The target was a DUF1918 domain-containing protein from Micrococcaceae.

Target sequence: MYISNPSTPHPMLSSHLRKEVSSWRELTPGDTVVLLTSDKRNPRITGRVDAISDDGRYLWLLQDSGAGRRLFHKAEGYTTLLDARV

Starting nanobody, numbered sequentially along the chain: QVQLVESGGGLVQPGGSLRLSCVASGFTLSRYRMNWFRQAPGKEREFVAGVLRAGGSTYYADSVKGRFTVSRDDAKNTVYLQMNSLKPEDTGVYYCKRTGFPPEDDLWGQGTQVTVSS

Predicted complex (target, then binder):
């Protein structure tokens, strides 16, 4: 159950305020993003953008989980949320 | 030197319009996401509108959606805020901000005053 009126910052509250990004070319290294996945066991991946390919098809994230740098491909169908209002 | 300079503020009646400009110097604007903030007397600075790099997708605070339009002209190193249907509650100092700059320091303009009063 999600609390709609939290008293402290929370990742779920931040997702309400985040900007969905349709093109990874709009991202900047250092940006904080959440990738929404179809995997029920790992539905969200949060990290900072390390690099984006020129064509926007590849994204390298430094994952917040501590799992390190990971490559993502746009065609895998992630919904991408950016913490843009900072 | 690196700076942002806002202009275009002024006194306007409710229902009026203003266009703010934010001119960047000392760096290439096109590489950055750019946001507008405002601060009314006695209140905290609040987010107003922003524009992403490249294709320039835009996003807005609920209070200004449909009335304000943010845009960028990277050839002129400038961001604009078109403010229509202005209300007294839009009164405040408007700042542009460059986000994402290493070493993580934000860059703010000095601000431009907007006063909406009859």
């Amino acid at each position: 159950m999600y609390i709609s009126n939290p008293s402290t910052p929370h990742p779920m509250l931040s997702s309400h305020l985040r900007k969905e990004v349709s093109s990874w070319r709009e991202l900047t290294p250092g940006d904080t993003v959440v990738l929404l996945t179809s995997d029920k066991r790992n539905p969200r991946i949060t990290g900072r953008v390390d690099a984006i390919s020129d064509d926007g098809r590849y994204l390298w994230l430094l994952q917040d989980s501590g799992a390190g740098r990971r490559l993502f491909h746009k065609a895998e169908g992630y919904t991408t949320l950016l913490d843009a209002r900072v | 030197q690196v700076q942002l300079v806002e202009s275009g503020g002024g006194l306007v009646q409710p229902g009026g319009s203003l266009r703010l400009s934010c001119v960047a110097s000392g760096f290439t604007l096109s590489r950055y996401r750019m946001n507008w903030f405002r601060q009314a007397p006695g209140k905290e600075r609040e987010f107003v509108a922003g524009v992403l790099r490249a294709g320039g997708s835009t996003y807005y605070a609920d209070s200004v959606k449909g009335r304000f339009t943010v845009s960028r002209d990277d050839a002129k190193n400038t961001v604009y805020l078109q403010m229509n249907s202005l209300k007294p509650e839009d009164t405040g100092v408007y700042y542009c901000k460059r986000t994402g700059f290493p070493p993580e320091d934000d860059l703010w303009g000095q601000g431009t005053q907007v006063t909406v009063s009859s």

Every structure and effect on binding here is a computed prediction, presumably a reasonable guess, and none was measured.

## Candidate 1: positions 35, 55 and 57

The binder received glutamate in place of Asn35, arginine in place of Gly55 and valine in place of Ser57. Asn35 had hydrogen-bonded to the backbone of target Ala84 and Val86. Gly55 had grazed target Glu26, to which Ser57 made hydrogen bonds.

The candidate ranked far lower than the starting design, which remained the running best. No reliable binding pose emerged. Losing two hydrogen-bonding side chains may have mattered, but the changes could not be judged separately.

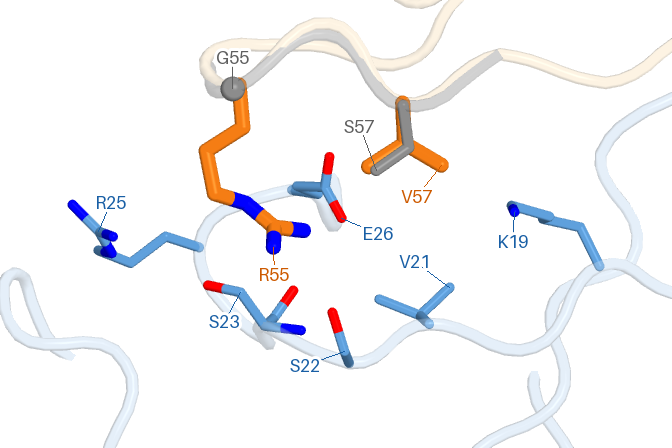
Valine in place of Ser57 and arginine in place of Gly55, with old side chains gray, new ones orange and target residues, including Arg25 and Glu26, blue. In every panel, a dashed line is a polar contact in that particular model; the text follows the consensus of the predictions, so the two can differ.

## Candidate 2: positions 31 and 101

Asparagine went in place of Arg31 and proline in place of Phe101. Arg31 had only brushed target Thr28, and Phe101 had no steady contact.

Predicted affinity increased, and both changes entered the running best. Binder Asn31 still only brushed Thr28, while Pro101 rested against target Gly30. In a shifted pose, binder Asn35 and Phe37 met target Val86, and the hydrogen bond from binder Arg33 moved from the backbone of target Ala84 to that of Arg85. Compact, rigid proline may have helped seat the binder's third loop, CDR3, although neither change was tested alone.

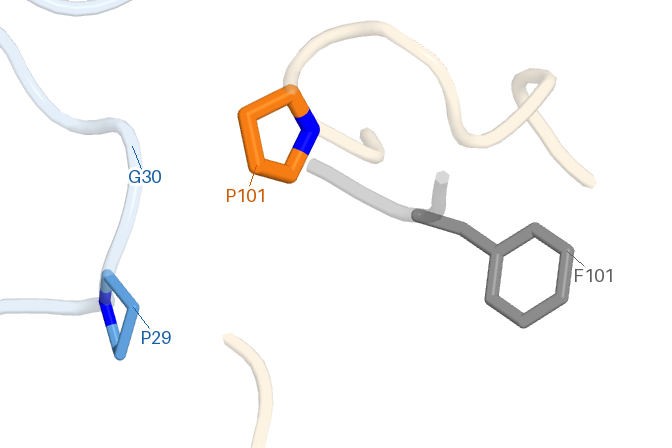
Proline in place of Phe101, shown with target Pro29 and Gly30.

## Candidate 3: position 53

The single change was tyrosine in place of Arg53. This CDR2 arginine had hydrogen-bonded to the backbone of target Arg25 and Leu27 while lying against Glu26 and Thr28.

The modelled interaction got much weaker, and the binder could not be placed with confidence. A stiff aromatic ring probably could not reproduce the way arginine reaches backbone oxygens with several hydrogen-bond donors.

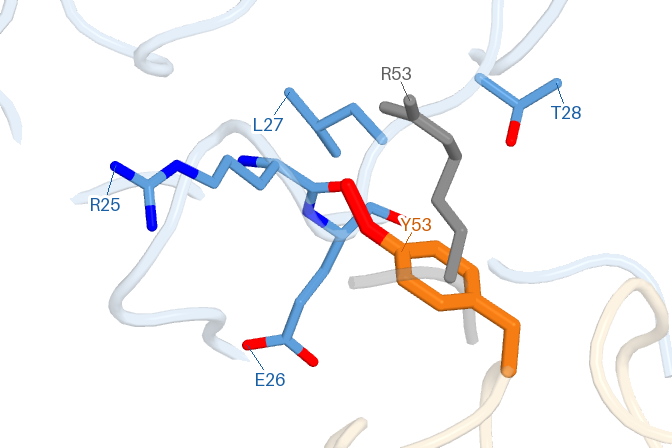
Tyrosine in place of Arg53, beside target Arg25, Glu26, Leu27 and Thr28.

## Candidate 4: position 53 again

Next came leucine in place of Arg53, the residue that held the target stretch from Arg25 to Thr28.

This candidate was expected to be a much weaker binder than the running best. Leucine merely grazed target Thr28, the pose moved, and binder Ala54 lost contact with target Arg25. Leucine's side chain cannot form hydrogen bonds, so together with the tyrosine result this suggested that the site needed both reach and polar groups.

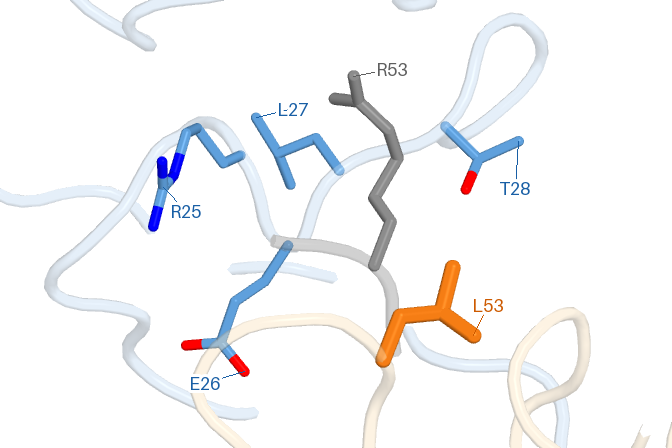
Leucine in place of Arg53, with target Arg25 through Thr28.

## Candidate 5: positions 35, 97 and 99

This candidate carried tyrosine in place of Asn35, proline in place of Lys97 and isoleucine in place of Thr99. All three old residues had touched Val86, the last residue of the target chain. Lys97 and Thr99 had also hydrogen-bonded to its backbone and sat by target Arg85.

Predicted affinity decreased sharply, with no dependable pose. The changes probably crowded the space around Val86 while removing its polar partners, and proline could also have distorted the binder's backbone.

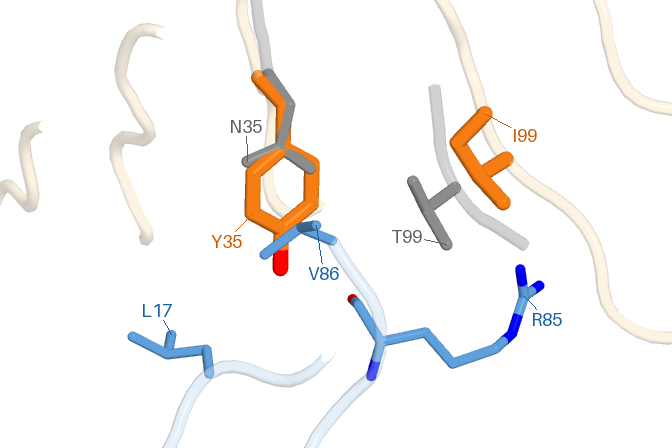
Isoleucine in place of Thr99 and tyrosine in place of Asn35, overlaid on the earlier pose with target Arg85 and Val86.

## Candidate 6: position 59

Alanine was put in place of Tyr59, a CDR2 residue that had leaned on target Leu17.

The design ranked far lower. Alanine made only glancing contact with target Leu17 and Lys19, and as the pose shifted, binder Arg33 lost its hydrogen bond to the target backbone. The large ring had likely supplied packing that a methyl group could not.

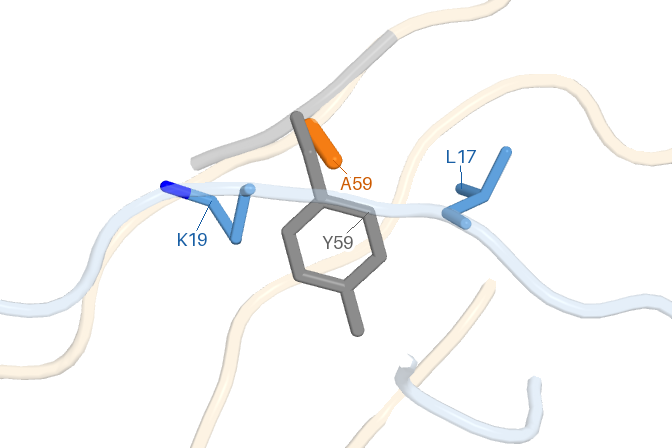
Alanine in place of Tyr59, shown with target Leu17 and Lys19.

## Candidate 7: position 56

Isoleucine was tried in place of Gly56, whose backbone had hydrogen-bonded to target Glu26.

The modelled interaction got stronger, and Ile56 joined the running best. It packed against Glu26 instead of bonding to it. With the pose adjusted, binder Ser57 reached target Lys19 and binder Pro101 reached target Pro29, although binder Arg53 lost its bond to target Arg25. Even a charged residue such as glutamate has a nonpolar stem, and the added packing plausibly outweighed the lost bonds.

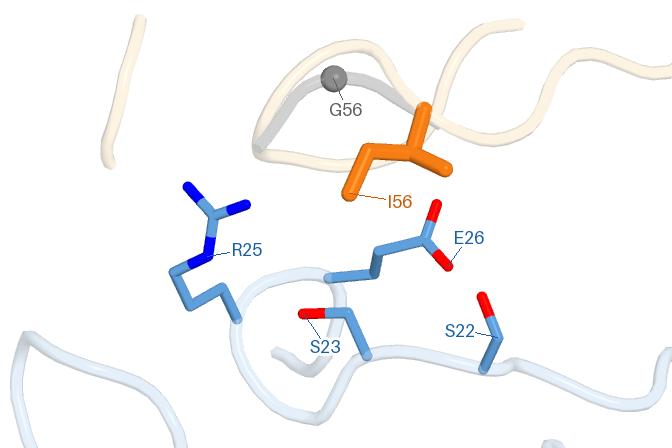
Isoleucine in place of Gly56, near target Ser22, Ser23, Arg25 and Glu26.

## Candidate 8: positions 56, 58 and 99

Valine went in place of both Ile56 and Thr99, and isoleucine in place of Thr58. Ile56 had rested on target Glu26, and Thr58 had skimmed target Lys19. Thr99 had touched target Arg85 and Val86, hydrogen-bonding to the latter's backbone.

A large decrease in predicted affinity followed, and no pose was convincing. Valine resembles threonine in shape but lacks its hydroxyl, so the bond at position 99 was one possible casualty; the other changes may also have contributed.

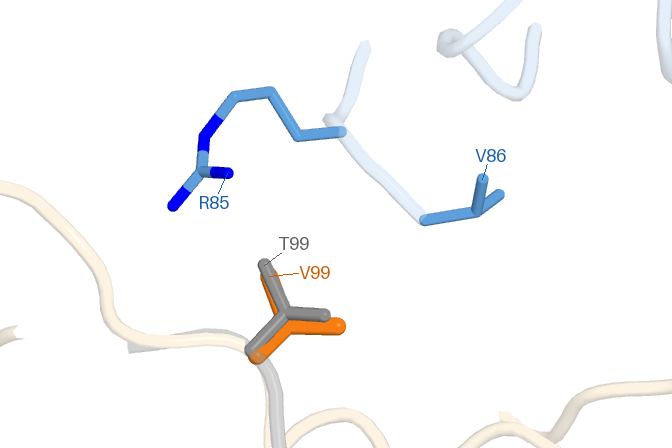
Valine in place of Thr99, overlaid on the earlier pose with target Arg85 and Val86.

## Candidate 9: positions 31, 33 and 35

CDR1 received aspartate in place of Asn31, proline in place of Arg33 and leucine in place of Asn35. Arg33 had formed a salt bridge with target Asp31 and a hydrogen bond to the backbone of target Arg85. Asn31 had grazed target Thr28, and Asn35 had touched target Val86.

The candidate ranked far below the running best and had no trustworthy pose. Proline could not keep the salt bridge, a plausible cause that this combination did not isolate.

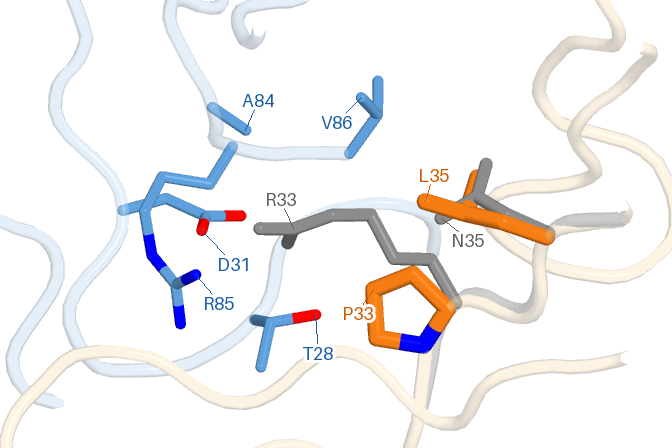
Proline in place of Arg33 and leucine in place of Asn35, overlaid on the earlier pose with target Asp31, Arg85 and Val86.

## Candidate 10: position 33

Here the only change was glutamine in place of Arg33, the partner of target Asp31 and of the target backbone at Arg85.

The result was expected to be a far weaker binder. In a shifted pose, glutamine kept the backbone hydrogen bond, but the salt bridge was gone. This pointed to the charge pair with Asp31 as an important part of what arginine provided.

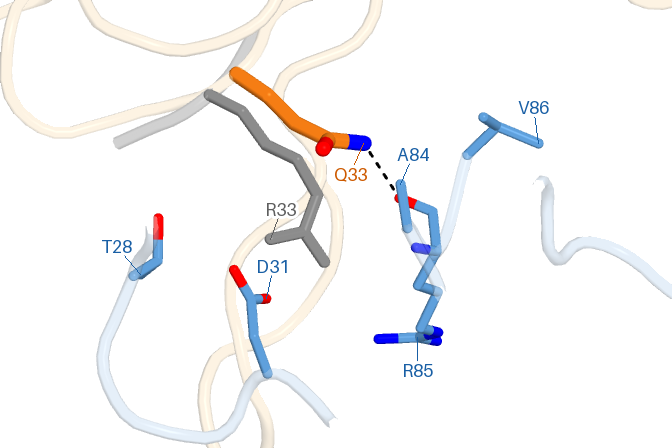
Glutamine in place of Arg33, with target Asp31, Ala84 and Arg85.

## Candidate 11: positions 56 and 106

The binder took valine in place of Ile56 and glutamine in place of Asp106. Ile56 had lain against target Glu26, while Asp106 had made a salt bridge with target Arg85.

The modelled interaction became much weaker. The shorter valine hardly reached Glu26, glutamine found no steady partner, and the pose moved. Either the thinner packing or the missing charge pair could have been responsible.

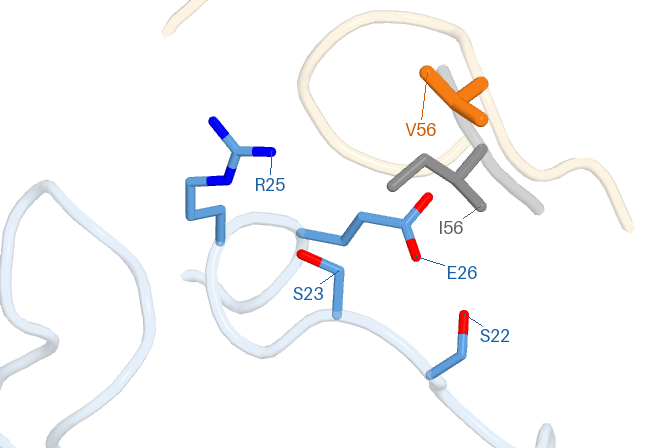
Valine in place of Ile56, near target Arg25 and Glu26.

## Candidate 12: positions 52 and 53

Phenylalanine was introduced in place of Leu52, with lysine in place of Arg53. Leu52 had contacted target Glu26 and Leu82. Arg53 had lain along target Glu26 and Thr28 and bonded to the Leu27 backbone.

Predicted affinity decreased greatly. Phenylalanine added contacts with target Lys19 and Ala84, while lysine kept the backbone bond but lost arginine's packing. The ring may have pushed the binder into its altered pose, or lysine may have been an inadequate substitute. Extra contacts and a conserved charge were not enough.

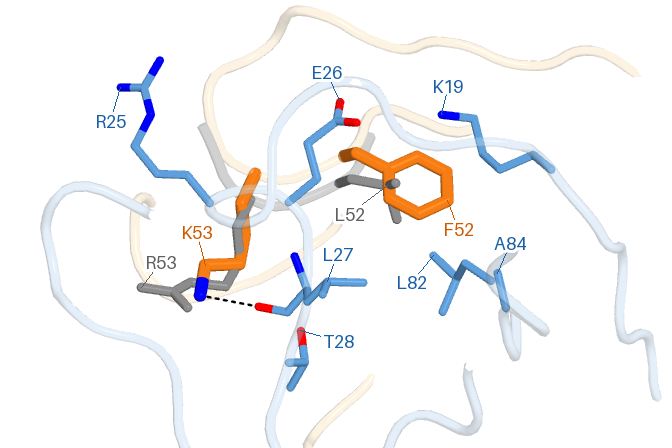
Phenylalanine in place of Leu52 and lysine in place of Arg53, with target Lys19, Glu26, Leu27 and Leu82.

## Candidate 13: positions 52, 54 and 56

CDR2 received tyrosine in place of Leu52, methionine in place of Ala54 and alanine in place of Ile56. Leu52 had touched target Glu26 and Leu82, Ala54 target Arg25, and Ile56 target Glu26.

This design ranked much lower, and its placement was uncertain. Enlarging two side chains while shrinking a third perhaps spoiled the loop's fit around Arg25 and Glu26.

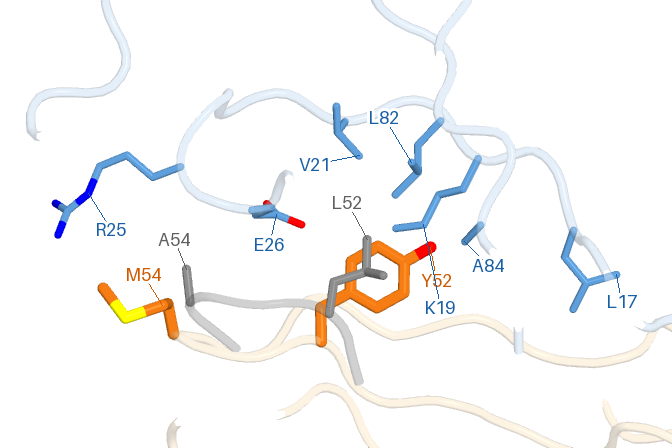
Tyrosine in place of Leu52 and methionine in place of Ala54, with target Arg25, Glu26 and Leu82.

## Candidate 14: positions 58 and 101

Proline went in place of Thr58 and glycine in place of Pro101. Thr58 had scarcely met target Lys19, whereas Pro101 had sat against target Thr28, Pro29 and Gly30.

The modelled interaction got far weaker, leaving no reliable pose. Glycine may have loosened CDR3 and removed its packing, and the new proline may have strained CDR2.

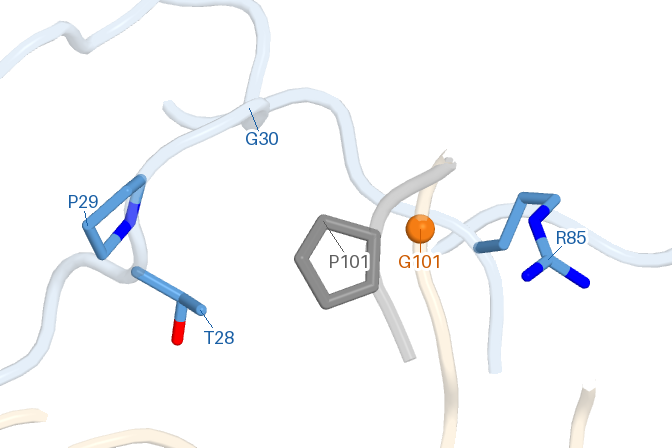
Glycine in place of Pro101, overlaid on the earlier pose with target Thr28, Pro29 and Gly30.

## Candidate 15: positions 100, 102 and 104

CDR3 received histidine in place of Gly100, threonine in place of Pro102 and alanine in place of Glu104. Only Gly100 had made a steady contact, a hydrogen bond from its backbone to target Arg85.

The candidate ranked higher and became the running best with all three changes. His100 kept the backbone bond, Thr102 brushed Arg85, and Ala104 had no steady partner. Binder Pro103 now packed against Arg85, binder Pro101 traded target Pro29 for Asp31, and binder Thr99 lost its bond to target Val86. The new side chains' own contacts explained little, so the benefit may have come through loop shape.

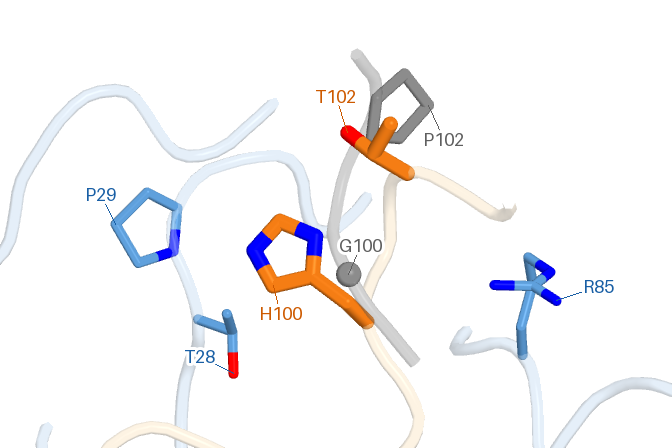
Histidine in place of Gly100 and threonine in place of Pro102, with target Thr28, Pro29 and Arg85.

## Candidate 16: positions 31, 53 and 59

The changes were proline in place of Asn31 and leucine in place of both Arg53 and Tyr59. Asn31 had grazed target Thr28, Arg53 had held target Glu26 through Thr28, and Tyr59 had rested on target Met1 and Leu17.

Predicted affinity fell steeply. In the shifted pose, binder Pro31 and Leu53 had no steady contacts, although Leu59 lay against target Leu17 and Lys19. Losing Arg53 was a likely contributor, given how leucine alone had fared there.

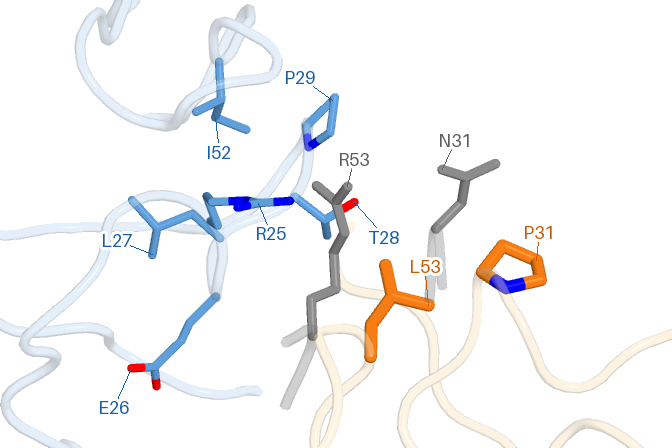
Leucine in place of Arg53 and proline in place of Asn31, with target Arg25 through Pro29.

## Candidate 17: positions 56, 103 and 106

This candidate had glutamate in place of Ile56, methionine in place of Pro103 and valine in place of Asp106. Ile56 had touched target Glu26, while Pro103 had packed against target Arg85 and Asp106 had paired with its charge.

It was expected to be a much weaker binder, and no pose could be trusted. Glutamate may have repelled Glu26, and valine could not preserve the salt bridge, but their shares of the loss were unknown.

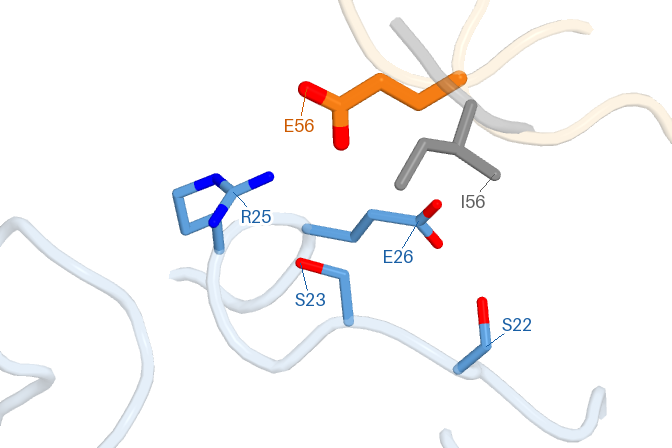
Glutamate in place of Ile56, near target Arg25 and Glu26.

## Candidate 18: positions 56, 97 and 101

Arginine went in place of Ile56, valine in place of Lys97 and histidine in place of Pro101. Ile56 had contacted target Glu26, and Pro101 target Thr28, Gly30 and Asp31. Lys97 had touched and hydrogen-bonded to target Val86, close to the like charge of target Arg85.

The design ranked far lower. As the pose moved, binder Arg56 only skimmed Glu26, Val97 had no steady contact, and His101 kept only Gly30. Any relief of charge repulsion was apparently outweighed by the lost contacts.

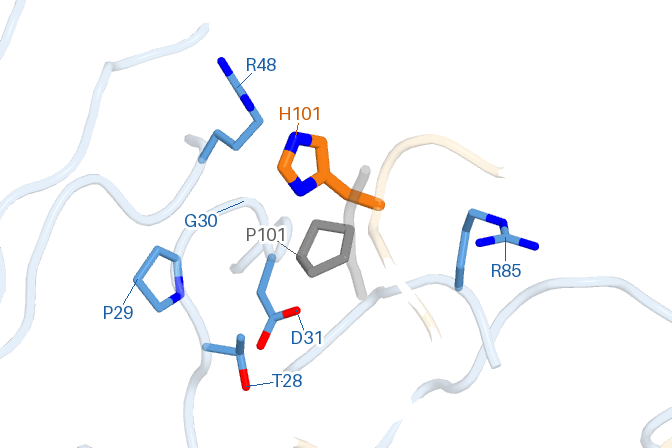
Histidine in place of Pro101, with target Thr28 through Asp31.

## What this target wants from a binder

Candidate 15 was the overall best and ranked far higher than the start. It carried Asn31 and Pro101 from candidate 2, Ile56 from candidate 7, and its own His100, Thr102 and Ala104. Its interface was predicted with confidence.

Final sequence: QVQLVESGGGLVQPGGSLRLSCVASGFTLSNYRMNWFRQAPGKEREFVAGVLRAGISTYYADSVKGRFTVSRDDAKNTVYLQMNSLKPEDTGVYYCKRTHPTPADDLWGQGTQVTVSS

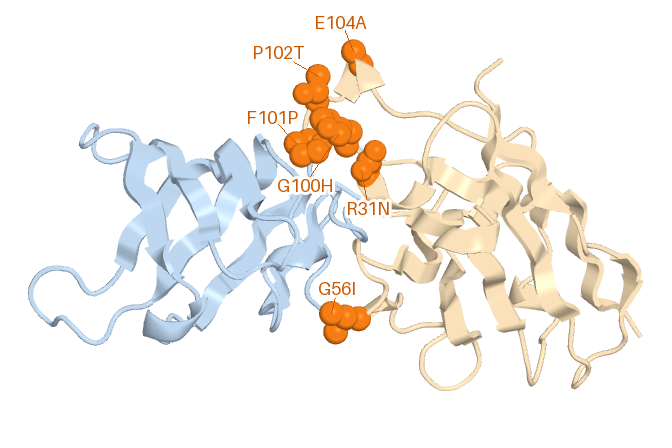
The whole final complex, with the target pale blue, the binder pale orange and side chains that differ from the start as orange spheres.

The predictions favored a binder that held both the target's Arg25 to Asp31 stretch and its chain end. On the first, the clearest preferences were arginine at binder position 33, pairing with target Asp31, and arginine at 53, bonding to the target backbone. Isoleucine at binder position 56 did better than glycine against target Glu26, and tyrosine at 59 did much better than alanine against target Leu17.

Evidence elsewhere came from combined changes and was less direct. It favored keeping the binder's medium-sized Leu52, small Ala54, hydrogen-bonding Ser57 and rigid Pro101. At the target's chain end, it favored acidic binder Asp106 opposite Arg85, with the polar binder residues Asn35, Lys97 and Thr99 around Val86.

The predictions argued against neutralizing either salt bridge, replacing binder Arg53, trimming its packing side chains, or surrounding target Val86 with bulkier or less polar residues. They favored adding packing from loop positions whose side chains had contributed little, while leaving the charged anchors in place.